Editing a minibinder against Mesonia arsenate reductase

Target, arsenate reductase from Mesonia: MALLARDDRQMVLLYHPDIELGKQCFATAQAAEIKVLSINLEKNNISDTEWVEVSKLLNKSLPEMINQQHPVFKEIYGDSQPKLDQHDAIKILNKHPETLVYPIAIRGNQALQATKTADITKLFSSDSKGFDKKAIKSNENR

Starting binder: SEIMRLYRQIARIARENPGNQRIQLKFYFLQRRIAELEEAGAPDEEILAVLKQTLRDMKDILAAQ

Folding the sequences together gives this model.
């Protein structure tokens, strides 16, 4: 049994609005010509299964996505330096989404953590339409 | 089929709630999960379970508003 539709062209952006890079990524996504679902992590909890899917798409563990130098870790663990498992990471990301180290963009089978605003624009290109301009630039090699 | 009926019901909820980020994300990951299950040749029972859980989750989200 096949379902009717799947929107592979929609991008999802997970961001925190109080983080400057998050604000910049959100503004850039709002200007995009593609459909973007922006998820404000300050206002929306992500389910356990959704976080697991995000980590699979990024090919990263959930603890790797947390800024473990954030002051909130002293509030939770004191001076301990615990090894976070996946369950702990999800609780931290949902209770303290400001600890997410970078915004996350997902489109189709591609996902990335944006270390700079321009990173999310890598997901804006269609398979053929956007590449015409970039193909002209990539021909510098010959 | 019951799969198509549930999927249409879920899609309708998503369409009627375009500003609800939790609903939209639930629908997004449902579509991905169904595509994975269909590609893997999963039995209909597994697909139905995912649909039923998604519908319950969406109803819970809306009831909490």
């Amino acid at each position: 049994m096949a379902l009717l539709a799947r929107d592979d062209r929609q991008m999802v952006l997970l961001y925190h609005p109080d983080i400057e890079l998050g604000k910049q990524c959100f503004a850039t996504a709002q200007a995009a010509e593609i459909k973007v679902l922006s998820i404000n992590l300050e206002k929306n909890n992500i389910s356990d299964t959704e976080w697991v899917e995000v980590s699979k798409l990024l090919n990263k563990s959930l603890p790797e996505m947390i800024n473990q130098q954030h002051p909130v870790f002293k509030e939770i663990y004191g001076d301990s330096q615990p090894k976070l498992d996946q369950h702990d990471a999800i609780k931290i990301l949902n209770k303290h989404p400001e600890t997410l180290v970078y915004p996350i963009a997902i489109r189709g089978n591609q996902a990335l953590q944006a270390t700079k605003t321009a990173d999310i624009t890598k997901l804006f290109s269609s398979d053929s339409k956007g590449f015409d301009k970039k193909a002209i630039k990539s021909n510098e090699n010959r | 089929s019951e799969i198509m009926r549930l999927y249409r019901q879920i899609a309708r909820i998503a369409r009627e709630n375009p500003g609800n980020q939790r609903i939209q994300l639930k629908f997004y990951f449902l579509q991905r999960r169904i595509a994975e299950l269909e590609e893997a040749g999963a039995p209909d029972e597994e697909i139905l379970a995912v649909l039923k859980q998604t519908l319950r989750d969406m109803k819970d989200i809306l009831a909490a508003q």

All structures and binding outcomes here are computational predictions, and none has been measured.

Problem 1. The reference is the best design so far, initially the starting binder. Are Q24D and K26R predicted to improve recognition of the target?

Solution. No, predicted recognition worsens. On binder helix 2, Arg26 keeps lysine's salt bridge to target Glu50 and adds a backbone hydrogen bond to Asn45. Asp24 still touches target Leu37, where a charge may be unwelcome, but the contacts give no clear explanation.

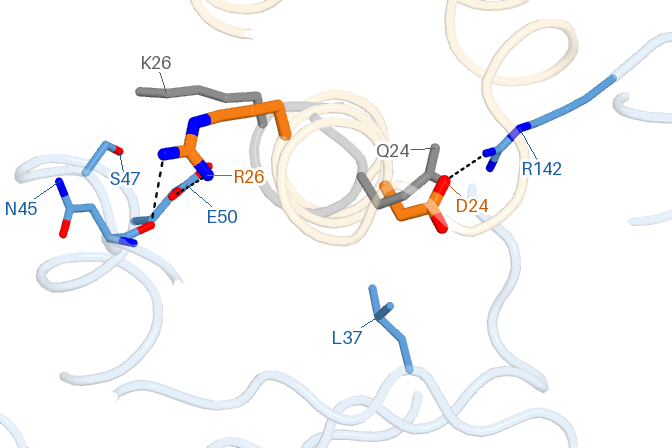
K26R and Q24D near target Leu37, Asn45 and Glu50, with old side chains gray, new ones orange and target residues blue. These views use one predicted model apiece and draw its polar contacts as dashes; a bond that most other predictions lack is treated as absent in the text.

Problem 2. Is the Y28F variant expected to retain less affinity than the reference?

Solution. No, it is expected to hold more, and becomes the reference. On helix 2, Phe28 lies against target Val12 and Ile106, as tyrosine did. Only a hydroxyl is removed, so this nonpolar patch probably prefers a plain ring.

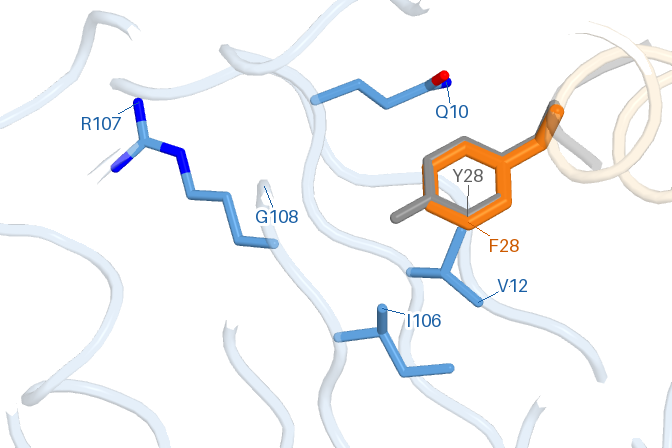
Y28F beside target Val12 and Ile106.

Problem 3. Compared with the reference, does the version with Y7F, R22Q, K26P and A35S have improved predicted binding?

Solution. No, predicted binding declines sharply, and the binder cannot be placed reliably. The edits remove Arg22 and Lys26, both salt-bridged to target Glu50, and proline probably disrupts helix 2. Effects at Tyr7, on helix 1, and Ala35 cannot be separated from these.

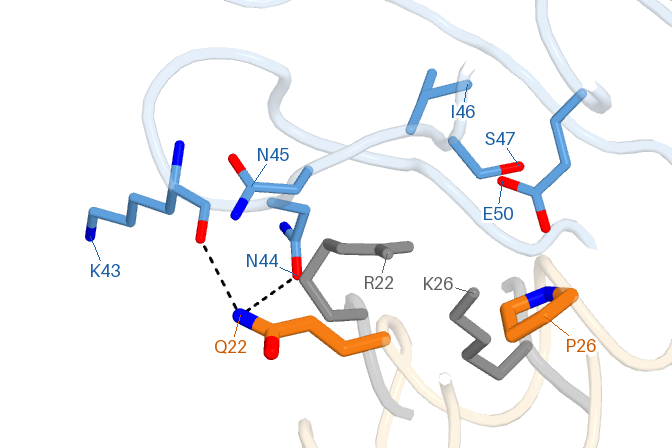
R22Q and K26P near target Asn44, Asn45 and Glu50.

Problem 4. Are Q21N, F28R, I34L and E38F predicted to strengthen or weaken binding?

Solution. They are predicted to weaken it greatly, and the binder shifts. The shorter Asn21 keeps glutamine's hydrogen bond to target Ser38 but loses those to Asn40 and Asn44. Arg28 leaves target Val12 and Ile106 for Gln10, while Leu34 and Phe38 make no lasting contact. Lost nonpolar packing plausibly contributes.

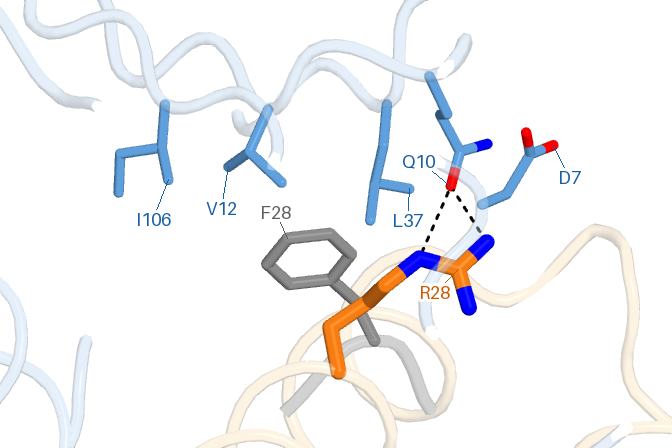
F28R near target Gln10, Val12 and Ile106.

Problem 5. Do Q21G, R22H, Q24Y and F29K compromise predicted recognition?

Solution. Yes, predicted recognition is severely compromised, with no dependable binding arrangement. Glycine cannot supply Gln21's side-chain hydrogen bonds, and lysine replaces a ring that rested on target Glu50, Glu53 and Val54. Either could matter, as could the edits at 22 and 24.

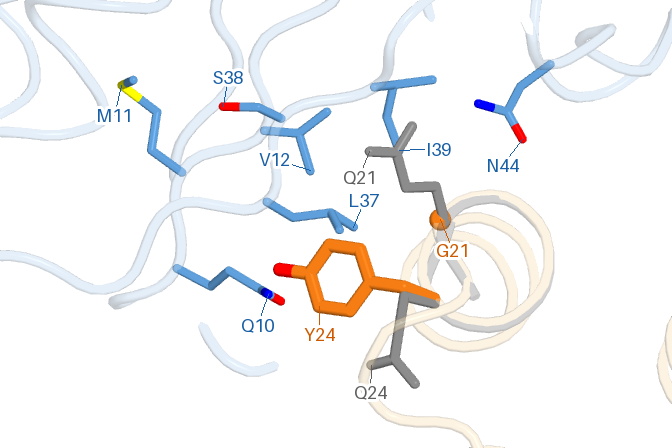
Q21G and Q24Y, laid onto the reference's pose, near target Leu37, Ser38 and Asn44.

Problem 6. Is the version with Y7F, Q21F, R32T and D44F a better predicted binder than the reference?

Solution. No, it is predicted to be poorer. Phe21 touches target Ile39 and Asn44 but cannot make glutamine's hydrogen bonds. Thr32 keeps contact with target Leu57 while losing arginine's bond to the Gly108 backbone. These polar losses may outweigh any packing gained. Phe7 still meets target Leu4, and position 44, on helix 3, stays out of the interface.

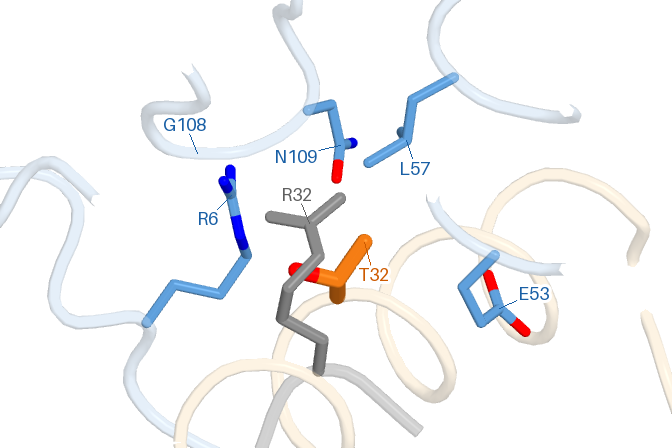
R32T near target Arg6, Leu57 and Gly108.

Problem 7. Are R22Q, L25H, F29K and E36P predicted to improve recognition?

Solution. No, predicted recognition is far worse, and no credible complex emerges. Polar residues replace Leu25, which sat against target Val12 and Ile39, and neighboring Phe29. Arg22's salt bridge also goes, and proline enters helix 2, so several causes are possible.

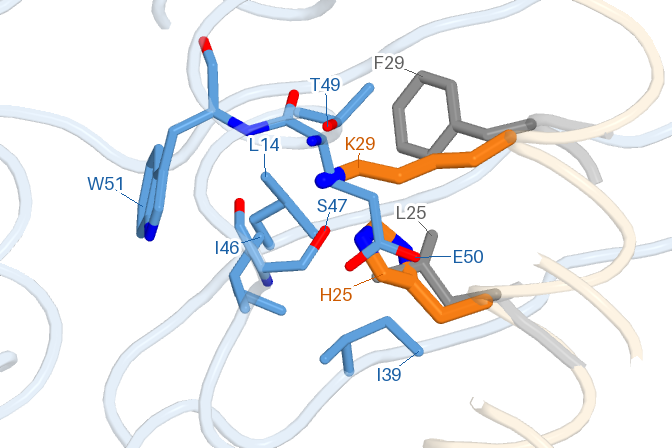
L25H and F29K, laid onto the reference's pose, near target Ile39, Ile46 and Glu50.

Problem 8. Is the L25H variant expected to retain less affinity than the reference?

Solution. Yes, it is expected to retain far less. This edit alone leaves the binder without a reliable placement, so it could account for the previous trial too. Histidine's polar ring probably suits target Val12 and Ile39 much less than leucine does.

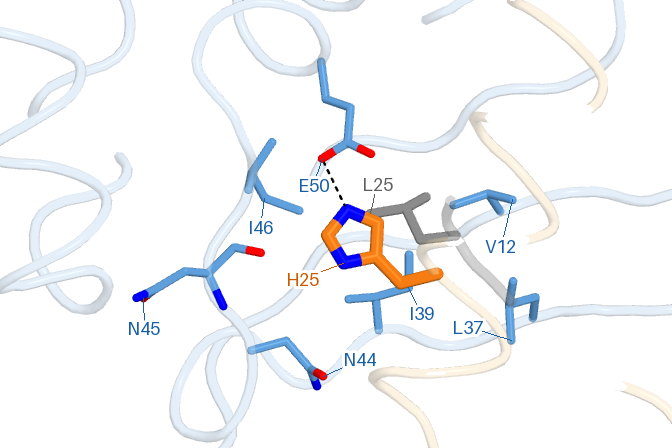
L25H near target Val12, Ile39 and Glu50.

Problem 9. Does the version with L25F and F29M have improved predicted binding over the reference?

Solution. Yes, predicted binding improves, and both edits are carried forward. Phe25 keeps leucine's contacts and also reaches target Leu14 and Ile46, suggesting that a larger nonpolar side chain fills this site better. Met29 touches only target Glu53, giving up Glu50 and Val54. Neither edit is tested alone.

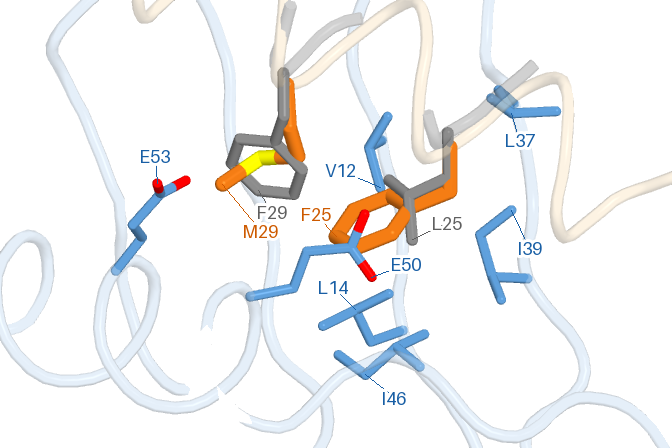
L25F and F29M near target Leu14, Ile46, Glu50 and Glu53.

Problem 10. Are Y7F and M29E predicted to strengthen or weaken binding?

Solution. They are predicted to weaken it greatly, leaving the binder's position uncertain. Glu29 would put a negative charge where methionine rested on target Glu53, making repulsion a likely cause. Y7F, beside target Leu3 and Leu4, was compatible with a defined complex in trial 6, though it may contribute.

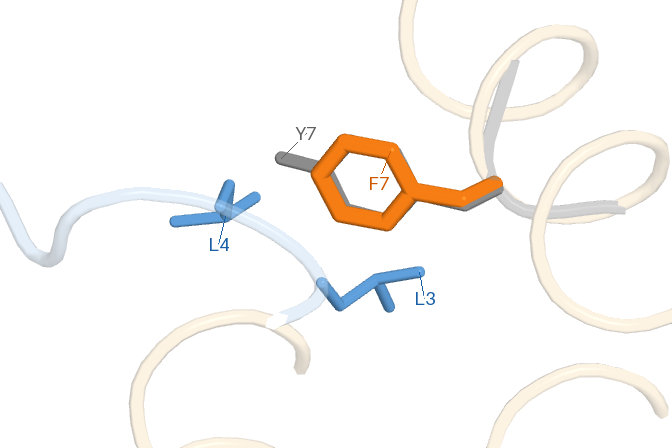
Y7F, laid onto the reference's pose, beside target Leu3 and Leu4.

Problem 11. Do I3R, Y7T, Q24L and F28D compromise predicted recognition?

Solution. Yes, predicted recognition suffers, and the binder moves. Asp28 only grazes target Val12 and loses Ile106, as expected of a short, charged group replacing a nonpolar ring. Thr7 and Leu24 keep their predecessors' contacts, and Arg3 just brushes target Met1, so position 28 is the likeliest cause.

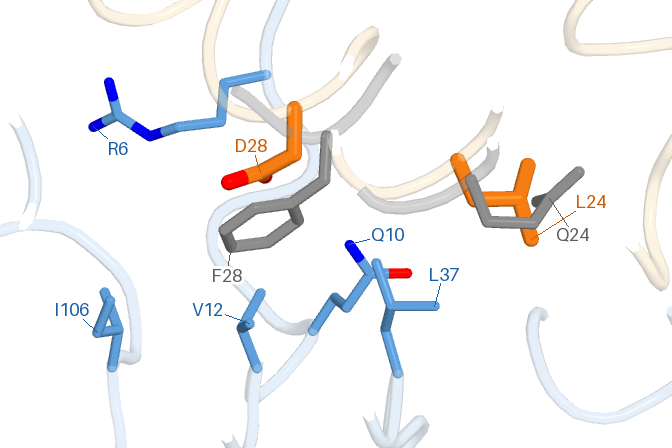
F28D and Q24L near target Val12, Leu37 and Ile106.

Problem 12. Is the version with L30F, A35G, E36N and E38A a better predicted binder than the reference?

Solution. Yes, it is predicted to be better, and becomes the reference. Glu36 scarcely met the target, whereas Asn36 hydrogen-bonds to target Arg6 and Asn109. Binder Arg32 also bonds to Asn109, in place of Gly108. Ala38 trades contacts with target Ala2 and Leu3 for Leu4, Gly35 lies only lightly against Arg6, and Phe30 makes no steady contact. The new hydrogen bonds may explain the gain, but no edit is isolated.

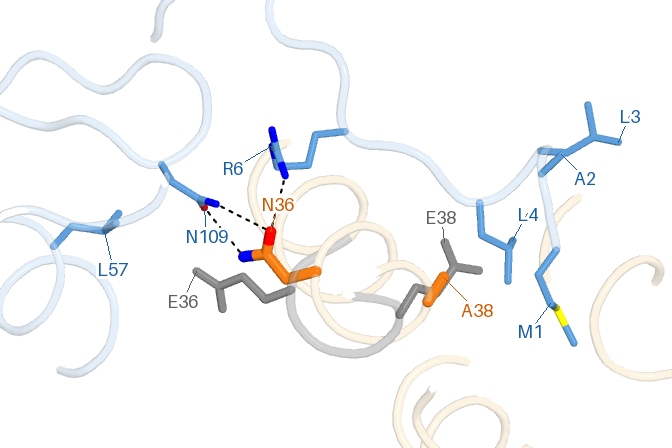
E38A and E36N near target Leu4, Arg6 and Asn109.

Problem 13. Are N36Q and E39I predicted to improve recognition?

Solution. No, predicted recognition worsens. The longer Gln36 keeps the hydrogen bond to target Asn109 but loses that to Arg6, and Ile39 cannot replace Glu39's salt bridge to the same arginine. Target Arg6 appears to favor having polar partners here.

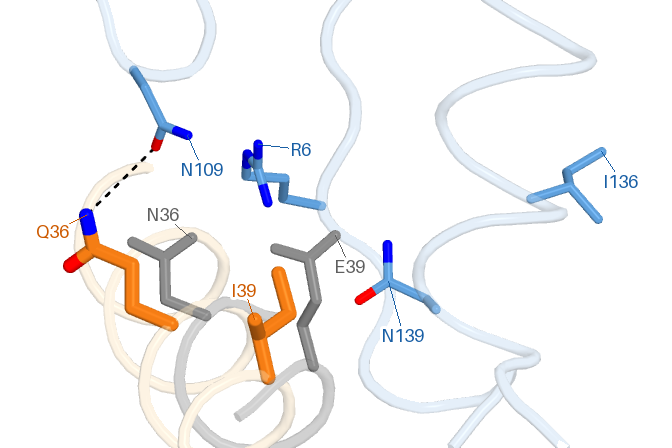
N36Q and E39I near target Arg6, Asn109 and Asn139.

Problem 14. Is the variant with R22F and Q24H expected to retain less affinity than the reference?

Solution. Yes, it is expected to retain less. Phe22 contacts target Asn45 and Ile46 and bonds to Asn44 through its backbone, but arginine's hydrogen bond to the Asn45 backbone is gone. His24 still touches target Leu37. The polar loop may prefer arginine, although the contacts do not settle this.

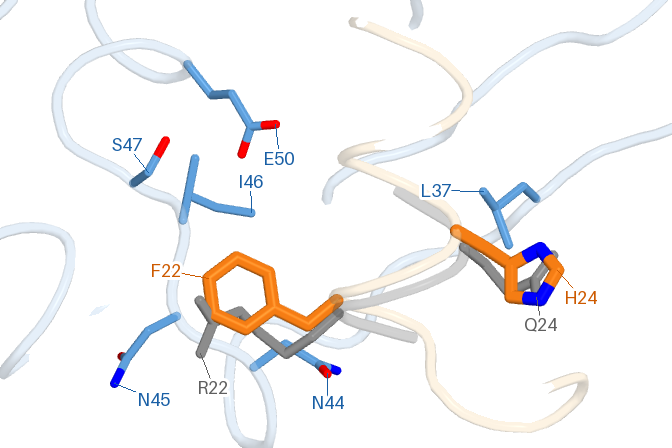
R22F and Q24H near target Leu37, Asn44 and Asn45.

Problem 15. Does the version with M29K, R32Q, I34V and E39G have improved predicted binding over the reference?

Solution. No, predicted binding declines steeply, even though Lys29 gains a salt bridge to target Glu53. Gln32 bonds to the target Gly108 backbone but loses arginine's contacts with Arg6, Leu57 and Asn109. Gly39 gives up the salt bridge to target Arg6, while Val34 still meets Leu4. One new charge pair apparently cannot offset these losses.

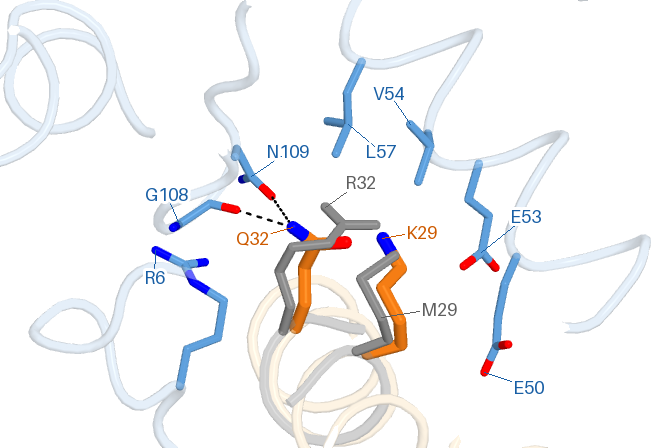
R32Q and M29K near target Glu53, Leu57 and Gly108.

Problem 16. Are Q21E and Q31Y predicted to strengthen or weaken binding?

Solution. They are predicted to weaken it. Glu21 loses the bond to the target Ser38 backbone, probably because it lacks glutamine's hydrogen-bond donor. Tyr31 gains backbone hydrogen bonds to target Leu3, Leu4 and Arg6, but binder Arg32, Asn36 and Glu39 lose their interactions with Arg6. The ring may gain its contacts at its neighbors' expense.

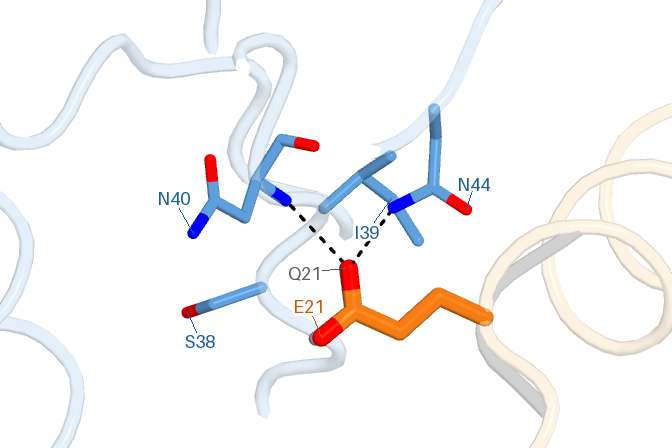
Q21E near target Ser38, Asn40 and Asn44.

Problem 17. Do F25L, F28Y, M29F and N36E compromise predicted recognition?

Solution. Yes, predicted recognition is heavily compromised. All restore starting residues. Leu25 loses target Val12 and Leu14, Tyr28 returns a hydroxyl to the nonpolar patch, and Glu36 loses the bonds to target Arg6 and Asn109. Phe29 regains target Glu50 and Val54, evidently without compensating.

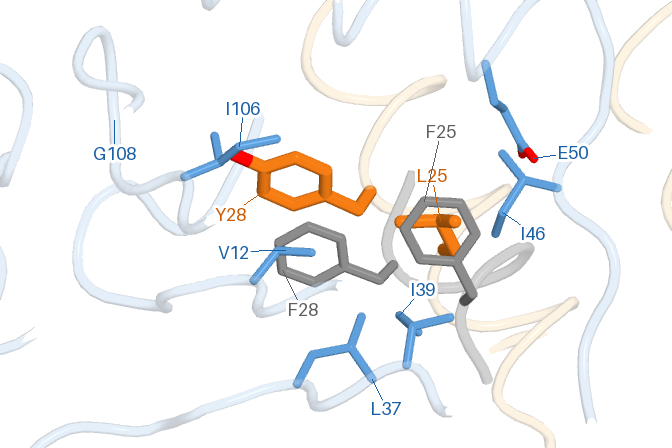
F25L and F28Y near target Val12, Ile39 and Ile106.

The best design comes from trial 12 and is predicted to bind far better than the start, with a confidently modelled interface. It carries L25F, Y28F, F29M, L30F, A35G, E36N and E38A.

Final binder: SEIMRLYRQIARIARENPGNQRIQFKFFMFQRRIGNLAEAGAPDEEILAVLKQTLRDMKDILAAQ

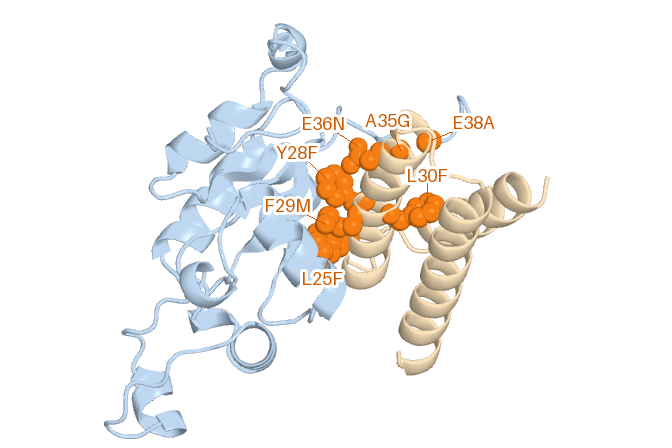
The final complex, with the target pale blue, the binder pale orange and side chains that differ from the start as orange spheres.

The predictions favor an interface carried by binder helix 2, with phenylalanines at 25 and 28 covering target Val12, Leu14, Ile39, Ile46 and Ile106. These positions have the firmest evidence, since single edits show that histidine at 25 is heavily penalized and that phenylalanine beats tyrosine at 28.

The remaining preferences rest on combined edits. At one end, the predictions favor Gln21 bonding to target Ser38, Asn40 and Asn44, Arg22 along the Asn45 loop, and Lys26 paired with Glu50. Uncharged Met29 suits the spot beside target Glu53. At the other end, they favor long Arg32 and short, neutral Asn36 bonding to target Asn109, with Asn36 and Glu39 engaging Arg6. They disfavor polar side chains at 25 and 28, either charge at 29, proline within helix 2, and new contacts that displace the partners of target Arg6.